Mutating a nanobody against a fungal ribosomal protein S8

The target is ribosomal protein S8 from Agaricomycetes: MPLPHDLCSQLQNAFRARNARVAVHHSTQNLGILGILLRSGFISSVTRGTFAAPDPAAFHRVSDSQKRIWADLKYRDDLPVLNDMELISKPSHRVFMDLSEIRLICSGRRAQTVKPLGMGEVAVVRTKEKEHEWLEAREALALKLSGEVICRAR

The starting binder is a nanobody, numbered sequentially along its chain: QVQLVESGGGLVQAGGSLRLSCAASGRTESVFNMGWFRQAQGKEREFVATIFLAFPRTYYTNSVKGRFTISRDDATNTVYLQMNSLKPEDTAIYYCAADLTLPADPKLSPKQVDYWGQGTQVTVSS

Predicted structure:
């Protein structure tokens, strides 16, 4: 499974370079994280395509290694809407939180080694619930689901 | 290309129920969401409900919340709209819709839809 640090680096680099869009590896993890960023207002659209371009028709004709997800990046007053994105759970130290711990970081308190979420900051939680595998931290609280805390974005 | 085929429309008395189906075929792997719009006589086509296929989240227009439920069958690429407690103002042609771009706003406008079905008439008598 591709590591989520690649996505974090690709997005940060693309925003800092003021790119209009970025292509990332097509995976269910990247779709889940990008879906959260989209509904949280950090990016403006997500489209399937190839390494060359967003192109849903061509997506079906290429090998899996050539498949990409394209995200259109969002800027407000010529400034990136996404300023920082970093892993929380790493291969060397996985971070799993129960509901009380997720509530802590959402309410301005530290849980484990994780600093509280700031204003406008989101965290991605991966749950074992198939219908809710990828949730933002407050969404996870609302659904009473917990799991691995993958990354944070602000 | 994606083809959408609706079924399940008909005539029903107020307070009754109908279940609409939309079967998707063709190059469906690139579809991000499927949903329903409706168009009453003399009105613009309006959003009813959508379900995201990559992560099953549902959204509804306010006038149908609590009465309509959108769901999907993963095995058959079929989306359902269960319509309960039907009212005369629900009378419309119901269109299945599919999008290839993951929408920023879950309540879509008709102009953002990539594929439409041919529509199925729902008539609710008083």
């Amino acid at each position: 499974m591709p590591l989520p640090h690649d996505l974090c680096s690709q997005l940060q680099n693309a925003f800092r370079a003021r790119n209009a869009r970025v292509a990332v590896h097509h995976s269910t993890q990247n779709l889940g994280i990008l879906g959260i960023l989209l509904r949280s207002g950090f990016i403006s659209s997500v489209t399937r395509g190839t390494f060359a371009a967003p192109d849903p028709a061509a997506f079906h004709r290429v090998s899996d290694s050539q498949k990409r997800i394209w995200a259109d990046l969002k800027y407000r007053d010529d400034l990136p809407v996404l300023n920082d994105m970093e892993l929380i759970s790493k291969p060397s130290h996985r971070v799993f939180m129960d509901l009380s711990e997720i509530r802590l970081i959402c309410s301005g308190r530290r849980a484990q080694t994780v600093k509280p979420l700031g204003m406008g900051e989101v965290a991605v939680v991966r749950t074992k619930e198939k219908e809710h595998e990828w949730l933002e931290a407050r969404e996870a609280l609302a659904l009473k689901l917990s799991g691995e805390v993958i990354c944070r974005a602000r | 290309q994606v083809q959408l085929v609706e079924s399940g429309g008909g005539l029903v008395q107020a307070g009754g129920s109908l279940r609409l189906s939309c079967a998707a075929s063709g190059r469906t792997e690139s579809v991000f969401n499927m949903g329903w719009f409706r168009q009453a006589q003399g009105k613009e086509r309006e959003f009813v409900a959508t379900i995201f296929l990559a992560f099953p989240r549902t959204y509804y227009t306010n006038s149908v919340k609590g009465r309509f439920t959108i769901s999907r069958d993963d095995a058959t690429n079929t989306v359902y709209l269960q319509m309960n407690s039907l009212k005369p103002e629900d009378t419309a042609i119901y269109y299945c819709a599919a999008d290839l771009t993951l929408p920023a706003d879950p309540k879509l406008s008709p102009k953002q839809v990539d594929y439409w079905g041919q529509g199925t008439q729902v008539t609710v008598s008083s």

The site on the target includes a helix bearing Leu31, Gly35, Leu38 and Arg39, and a strand running from Ser44 to Arg48. Around these lie a helical patch at Pro56 and His60 and the stretch from Lys130 to Glu139. The nanobody reaches them with its three binding loops, CDR1, CDR2 and CDR3. Nothing here is measured in a laboratory: structures and outcomes alike are computed. Each trial mutates the best design so far, called the current lead.

The first trial combines Ser30Asn in CDR1 with Leu102Asp in CDR3. Ser30 lies against target Pro56 and hydrogen-bonds to His60, while Leu102 touches target Leu38 and pairs its backbone with Val46. Predicted binding falls below that of the starting design. The variant has no reliable placement on the target, so its contacts are unknown, though a charge beside Leu38 is a plausible liability.

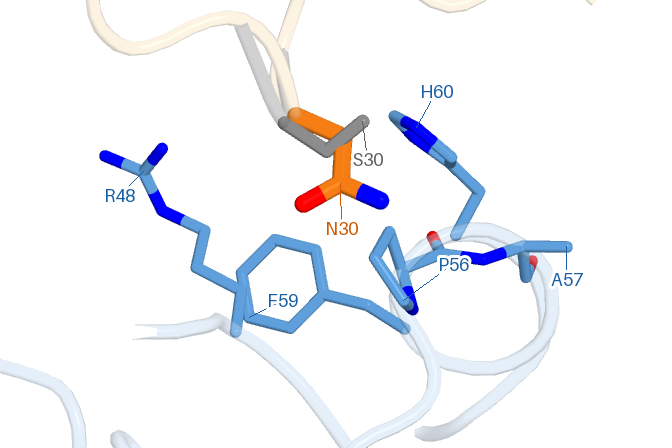
Ser30Asn, overlaid on the earlier pose near target Pro56 and His60, with the old side chain gray, the new one orange and target residues blue. Dashes in these pictures mark polar contacts in a single prediction; the discussion ignores those that don't recur across predictions.

The second trial makes Ser30Asp, Tyr59Trp and Ala104Pro. Ser30 again starts beside target His60, CDR2 residue Tyr59 has no consistent contact, and CDR3 residue Ala104 rests on target Ser44. The expected effect on affinity is detrimental. The complex is again uncertain, and no single mutation can be blamed.

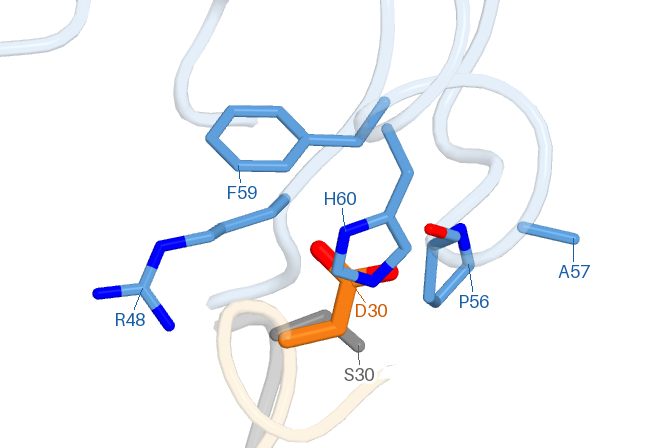
Ser30Asp, overlaid on the earlier pose near target Pro56 and His60.

The third trial brings Val31Thr, Arg57Pro and Leu102Val. In CDR1, Val31 only grazes target Arg48. In CDR2, Arg57 lies against target Arg39 and forms a salt bridge with Glu139, while Leu102 meets target Leu38 and Val46. These changes are predicted to hurt binding. No dependable pose emerges, but proline cannot form the salt bridge, and valine may be too short to reach Leu38.

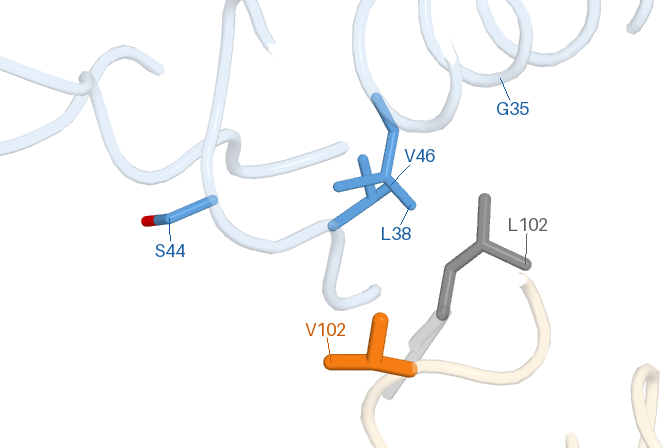
Leu102Val, overlaid on the earlier pose near target Leu38 and Val46.

The fourth trial is Pro56Asn alone, replacing a CDR2 proline that rests on target Glu131. The variant outperforms the starting design in the model and becomes the current lead. Asn56 keeps the contact and adds a hydrogen bond to the backbone of Glu131. An amide can bond to exposed backbone where a proline ring cannot, which probably explains the gain.

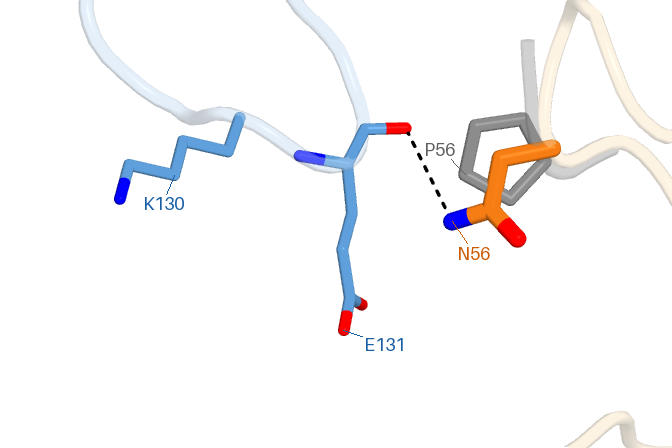
Pro56Asn beside target Lys130 and Glu131.

The fifth trial pairs Pro103Tyr with Ala104Pro in CDR3. Pro103 merely brushes target Leu38, Ser44 and Ser45, while Ala104 now touches Leu38 and shares a backbone hydrogen bond with Ser44. Binding is expected to increase, and both mutations are carried forward. Tyr103 lies against target Ser45, Pro104 against Leu38 and Ser44, and binder Leu102 gains packing on Val46. Closer packing may outweigh the loss of the bond to Ser44 and of the one from binder Asn56 to Glu131.

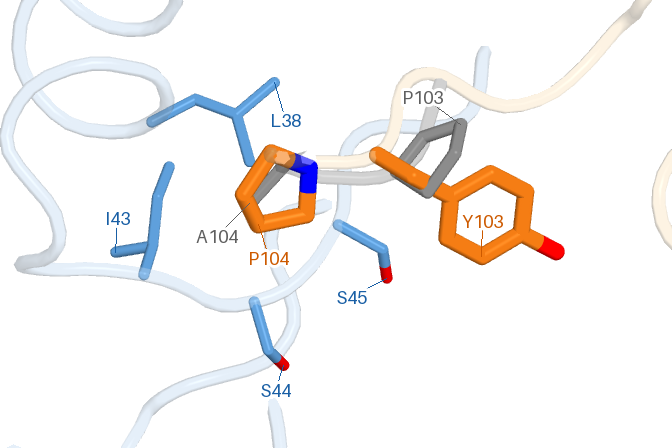
Pro103Tyr and Ala104Pro beside target Leu38, Ser44 and Ser45.

The sixth trial is Phe32Ile. This CDR1 ring contacts target Leu31, Val46, Thr47 and Arg48, spanning helix and strand. Modelled binding drops sharply relative to the current lead, and the variant cannot be placed with confidence. Isoleucine is also hydrophobic, so the site appears to need the reach and flat face of the ring.

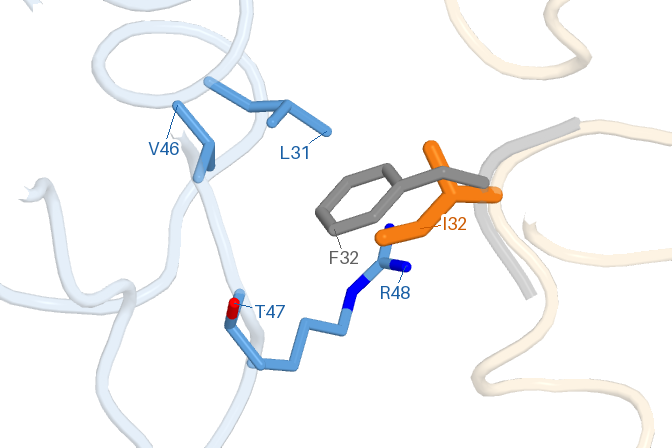
Phe32Ile, overlaid on the earlier pose among target Leu31, Val46, Thr47 and Arg48.

The seventh trial combines Glu29Asp in CDR1 with Asp99Ala and Leu100Glu in CDR3. Glu29 bonds through its backbone to target Arg48, touches Phe59 and His60, and forms a salt bridge with Lys67. Asp99 has no lasting contact, and Leu100 rests on target Pro56. The predicted effect on affinity is beneficial, and all three join the current lead. Asp29 exchanges the salt bridge for a hydrogen bond to His60, Ala99 stays out of contact, and Glu100 still meets Pro56. The shorter acid may suit His60, but the credit cannot be divided.

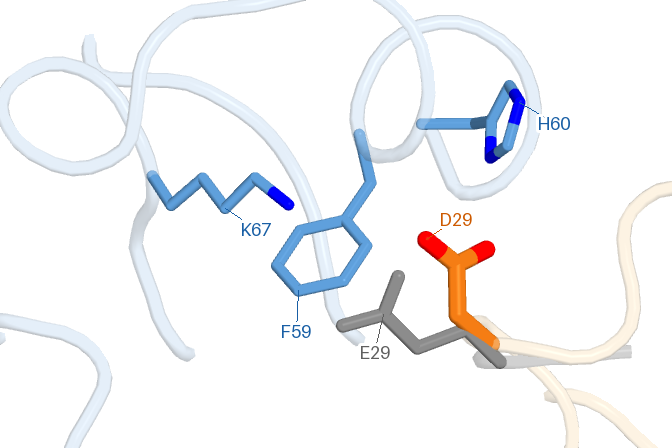
Glu29Asp with target Phe59, His60 and Lys67.

The eighth trial makes Arg27Gln, Ser30Asn and Phe32Thr, all in CDR1. Arg27 bonds to the backbone of target Ala57 and touches His60, close to the like charge of Arg61. Ser30 contacts target Pro56, and Phe32 spans helix and strand. The changes are predicted to hurt binding badly, and no convincing pose results. Removing the ring could be enough, judging by the sixth trial.

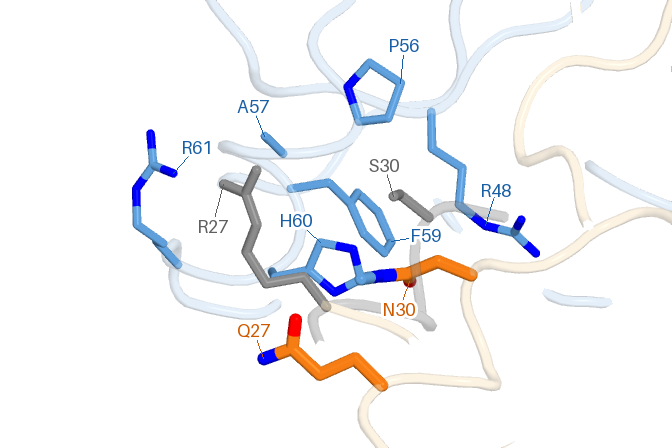
Arg27Gln and Ser30Asn near target Pro56, Ala57, His60 and Arg61.

The ninth trial is Phe55Leu, at a CDR2 position that covers target Leu31 and Gly35. In the model, the variant underperforms the current lead. Leu55 keeps Leu31 but loses Gly35, suggesting that in this setting the smaller side chain leaves part of the helix uncovered.

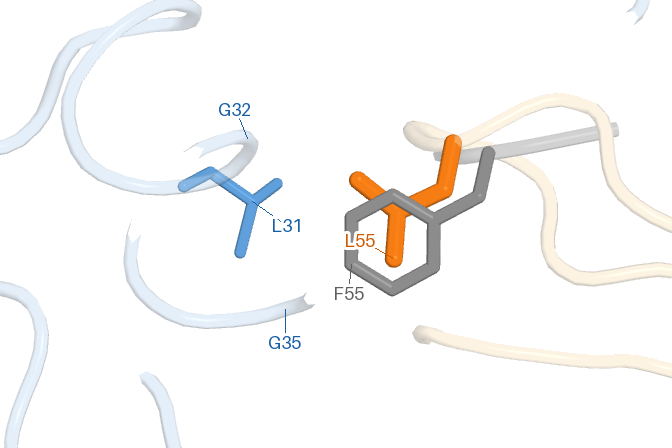
Phe55Leu against target Leu31, Gly32 and Gly35.

The tenth trial is Thr101Ile, at a CDR3 residue that hydrogen-bonds to target Thr47. Binding is expected to stay about level, and the current lead is unchanged. Ile101 only skims target Ser45, Val46 and Thr47, and binder Arg27 no longer sits near target Arg61. Either the hydrogen bond contributes little, or reduced repulsion offsets its loss.

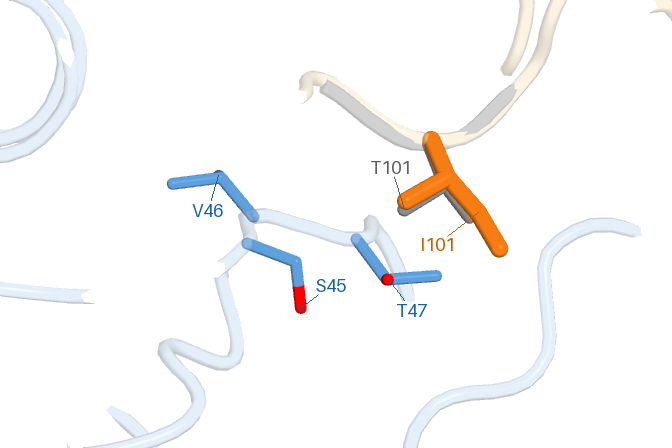
Thr101Ile alongside target Ser45, Val46 and Thr47.

The eleventh trial pairs Ser30His with Phe55Met. Ser30 touches target Pro56, and Phe55 covers target Leu31 and Gly35. Predicted binding falls far below the current lead. His30 still reaches Pro56, but Met55 makes no stable contact. Lost coverage of the helix is a likely cause, although histidine may contribute.

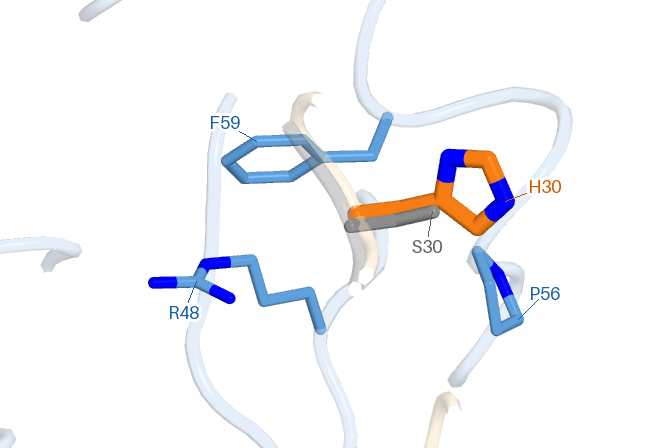
Ser30His near target Arg48, Pro56 and Phe59.

The twelfth trial makes Arg57Ala, Glu100Tyr and Pro104Ile. Arg57 touches target Arg39 and pairs with Glu139, Glu100 meets target Pro56, and Pro104 lies on target Leu38 and Ser44. The computed effect on affinity is strongly detrimental. Ala57 scarcely reaches Arg39, and Tyr100 stays on Pro56. Ile104 leaves Leu38, touches target Gly41 and Lys74, and restores the backbone bond to Ser44, while binder Tyr103 loses Ser45. The missing salt bridge and altered CDR3 packing may both matter.

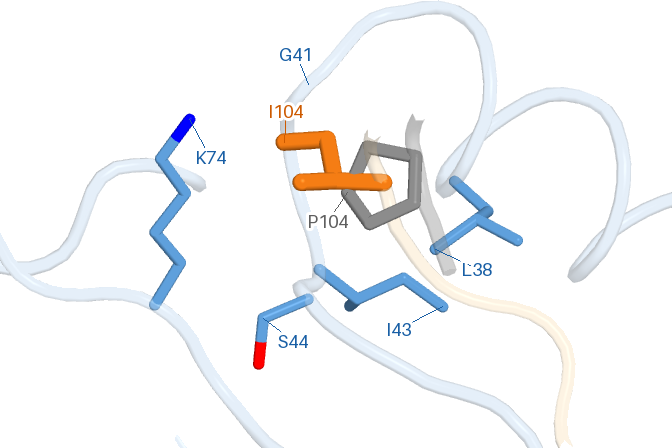
Pro104Ile among target Leu38, Gly41, Ser44 and Lys74.

The thirteenth trial is Leu102Tyr. The leucine packs against target Leu38 and Val46 and pairs with the Val46 backbone. This change is predicted to hurt binding severely. Tyr102 retains the same contacts, so they do not explain the result. With the aspartate and valine variants also faring poorly, the position may require the particular size and shape of leucine.

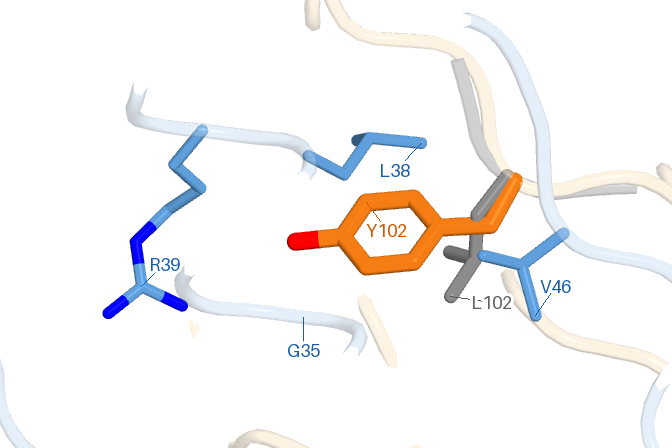
Leu102Tyr among target Gly35, Leu38, Arg39 and Val46.

The fourteenth trial combines Arg27Leu, Phe32Lys and Glu100Leu. Arg27 contacts target Ala57 and His60, Phe32 sits by target Leu31 and Val46, and Glu100 touches target Pro56. The variant falls well short of the current lead in the model and has no trustworthy pose. Lysine is a likely cause, since it removes the ring and brings positive charge toward target Arg48.

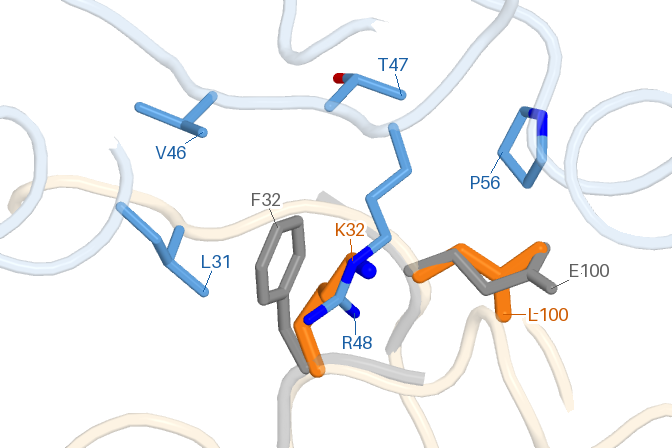
Phe32Lys and Glu100Leu, overlaid on the earlier pose near target Leu31, Val46, Arg48 and Pro56.

The fifteenth trial makes Phe52Asp, Ala54Val and Phe55Leu in CDR2. Phe52 has no regular contact, Ala54 touches target Leu31, and Phe55 covers Leu31 and Gly35. Binding is expected to increase, and this variant becomes the current lead. Asp52 forms a salt bridge with target Arg39, which also gains hydrogen bonds to the backbone of binder Tyr103 and Pro104 and is no longer crowded by binder Arg57. Val54 holds Leu31, while Leu55 shifts to target Gly35, Ile36 and Trp134. Binder Asn56 bonds to the backbone of target Lys130, though Tyr103 loses Ser45. Phe55Leu was unfavorable alone, so its value seems to depend on its neighbors.

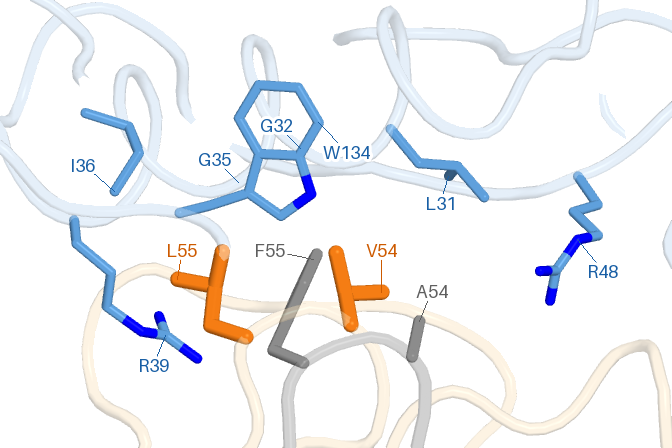
Ala54Val and Phe55Leu with target Leu31, Gly35, Ile36, Arg39 and Trp134.

The sixteenth trial pairs Arg57Trp with Glu100Trp. Arg57 forms the salt bridge with target Glu139, and Glu100 touches target Pro56. Modelled binding declines relative to the current lead. Trp57 lies against target Arg39 and Glu139, Trp100 stays on Pro56, and binder Asp52 gains packing on Arg39, but binder Asn56 loses its bond to Lys130. Added bulk apparently does not make up for the lost polar interactions.

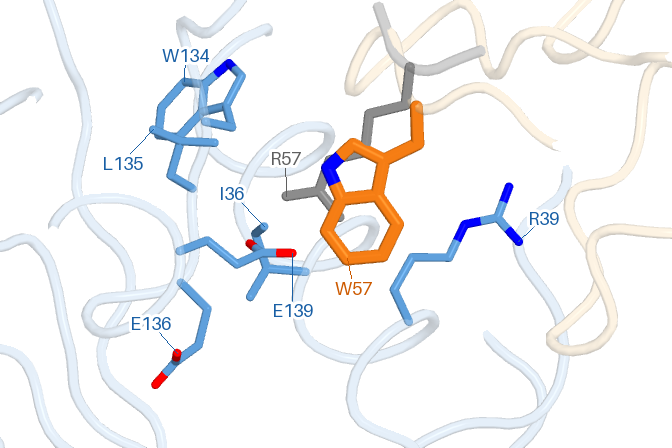
Arg57Trp near target Arg39, Trp134 and Glu139.

The best design overall is that of the fifteenth trial: QVQLVESGGGLVQAGGSLRLSCAASGRTDSVFNMGWFRQAQGKEREFVATIDLVLNRTYYTNSVKGRFTISRDDATNTVYLQMNSLKPEDTAIYYCAAAETLYPDPKLSPKQVDYWGQGTQVTVSS

It carries Glu29Asp, Phe52Asp, Ala54Val, Phe55Leu, Pro56Asn, Asp99Ala, Leu100Glu, Pro103Tyr and Ala104Pro. Its interface is modelled with confidence, and its predicted binding is far better than at the start.

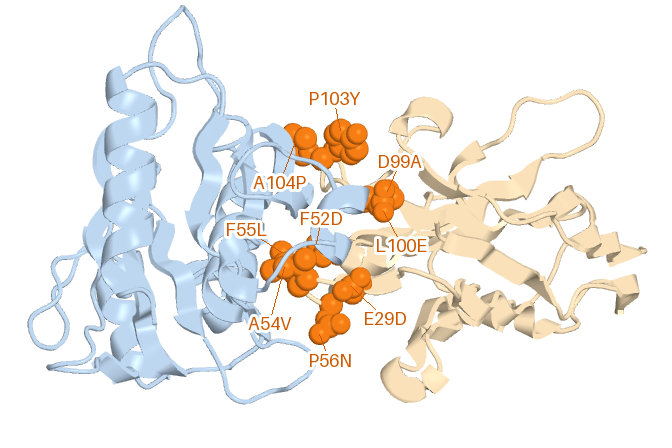
The final complex, with the target pale blue, the binder pale orange and mutated side chains as orange spheres.

For this target, the predictions favor two hydrophobic anchors: binder Phe32 between target Leu31 and the strand, and binder Leu102 against Leu38 and Val46. Single mutations support both. They also favor covering the helix, here with binder Val54 and Leu55, and packing CDR3 against the strand edge, here with Pro104.

Around these anchors, the preferred design matches polar partners. Binder Asp52 pairs with target Arg39, which also bonds to binder Tyr59 and the CDR3 backbone. Binder Arg57 pairs with target Glu139, Asn56 offers an amide to the target backbone near Lys130, and Asp29 and Ser30 bond to target His60. Binder position 101 accepts threonine or isoleucine.

The predictions argue against removing the ring at binder position 32, adding one at 102, or replacing Phe55 without accompanying changes in CDR2. Replacing Ser30 or Arg57, or placing an aromatic residue at 100, also looks unpromising, although each was tried only alongside other mutations.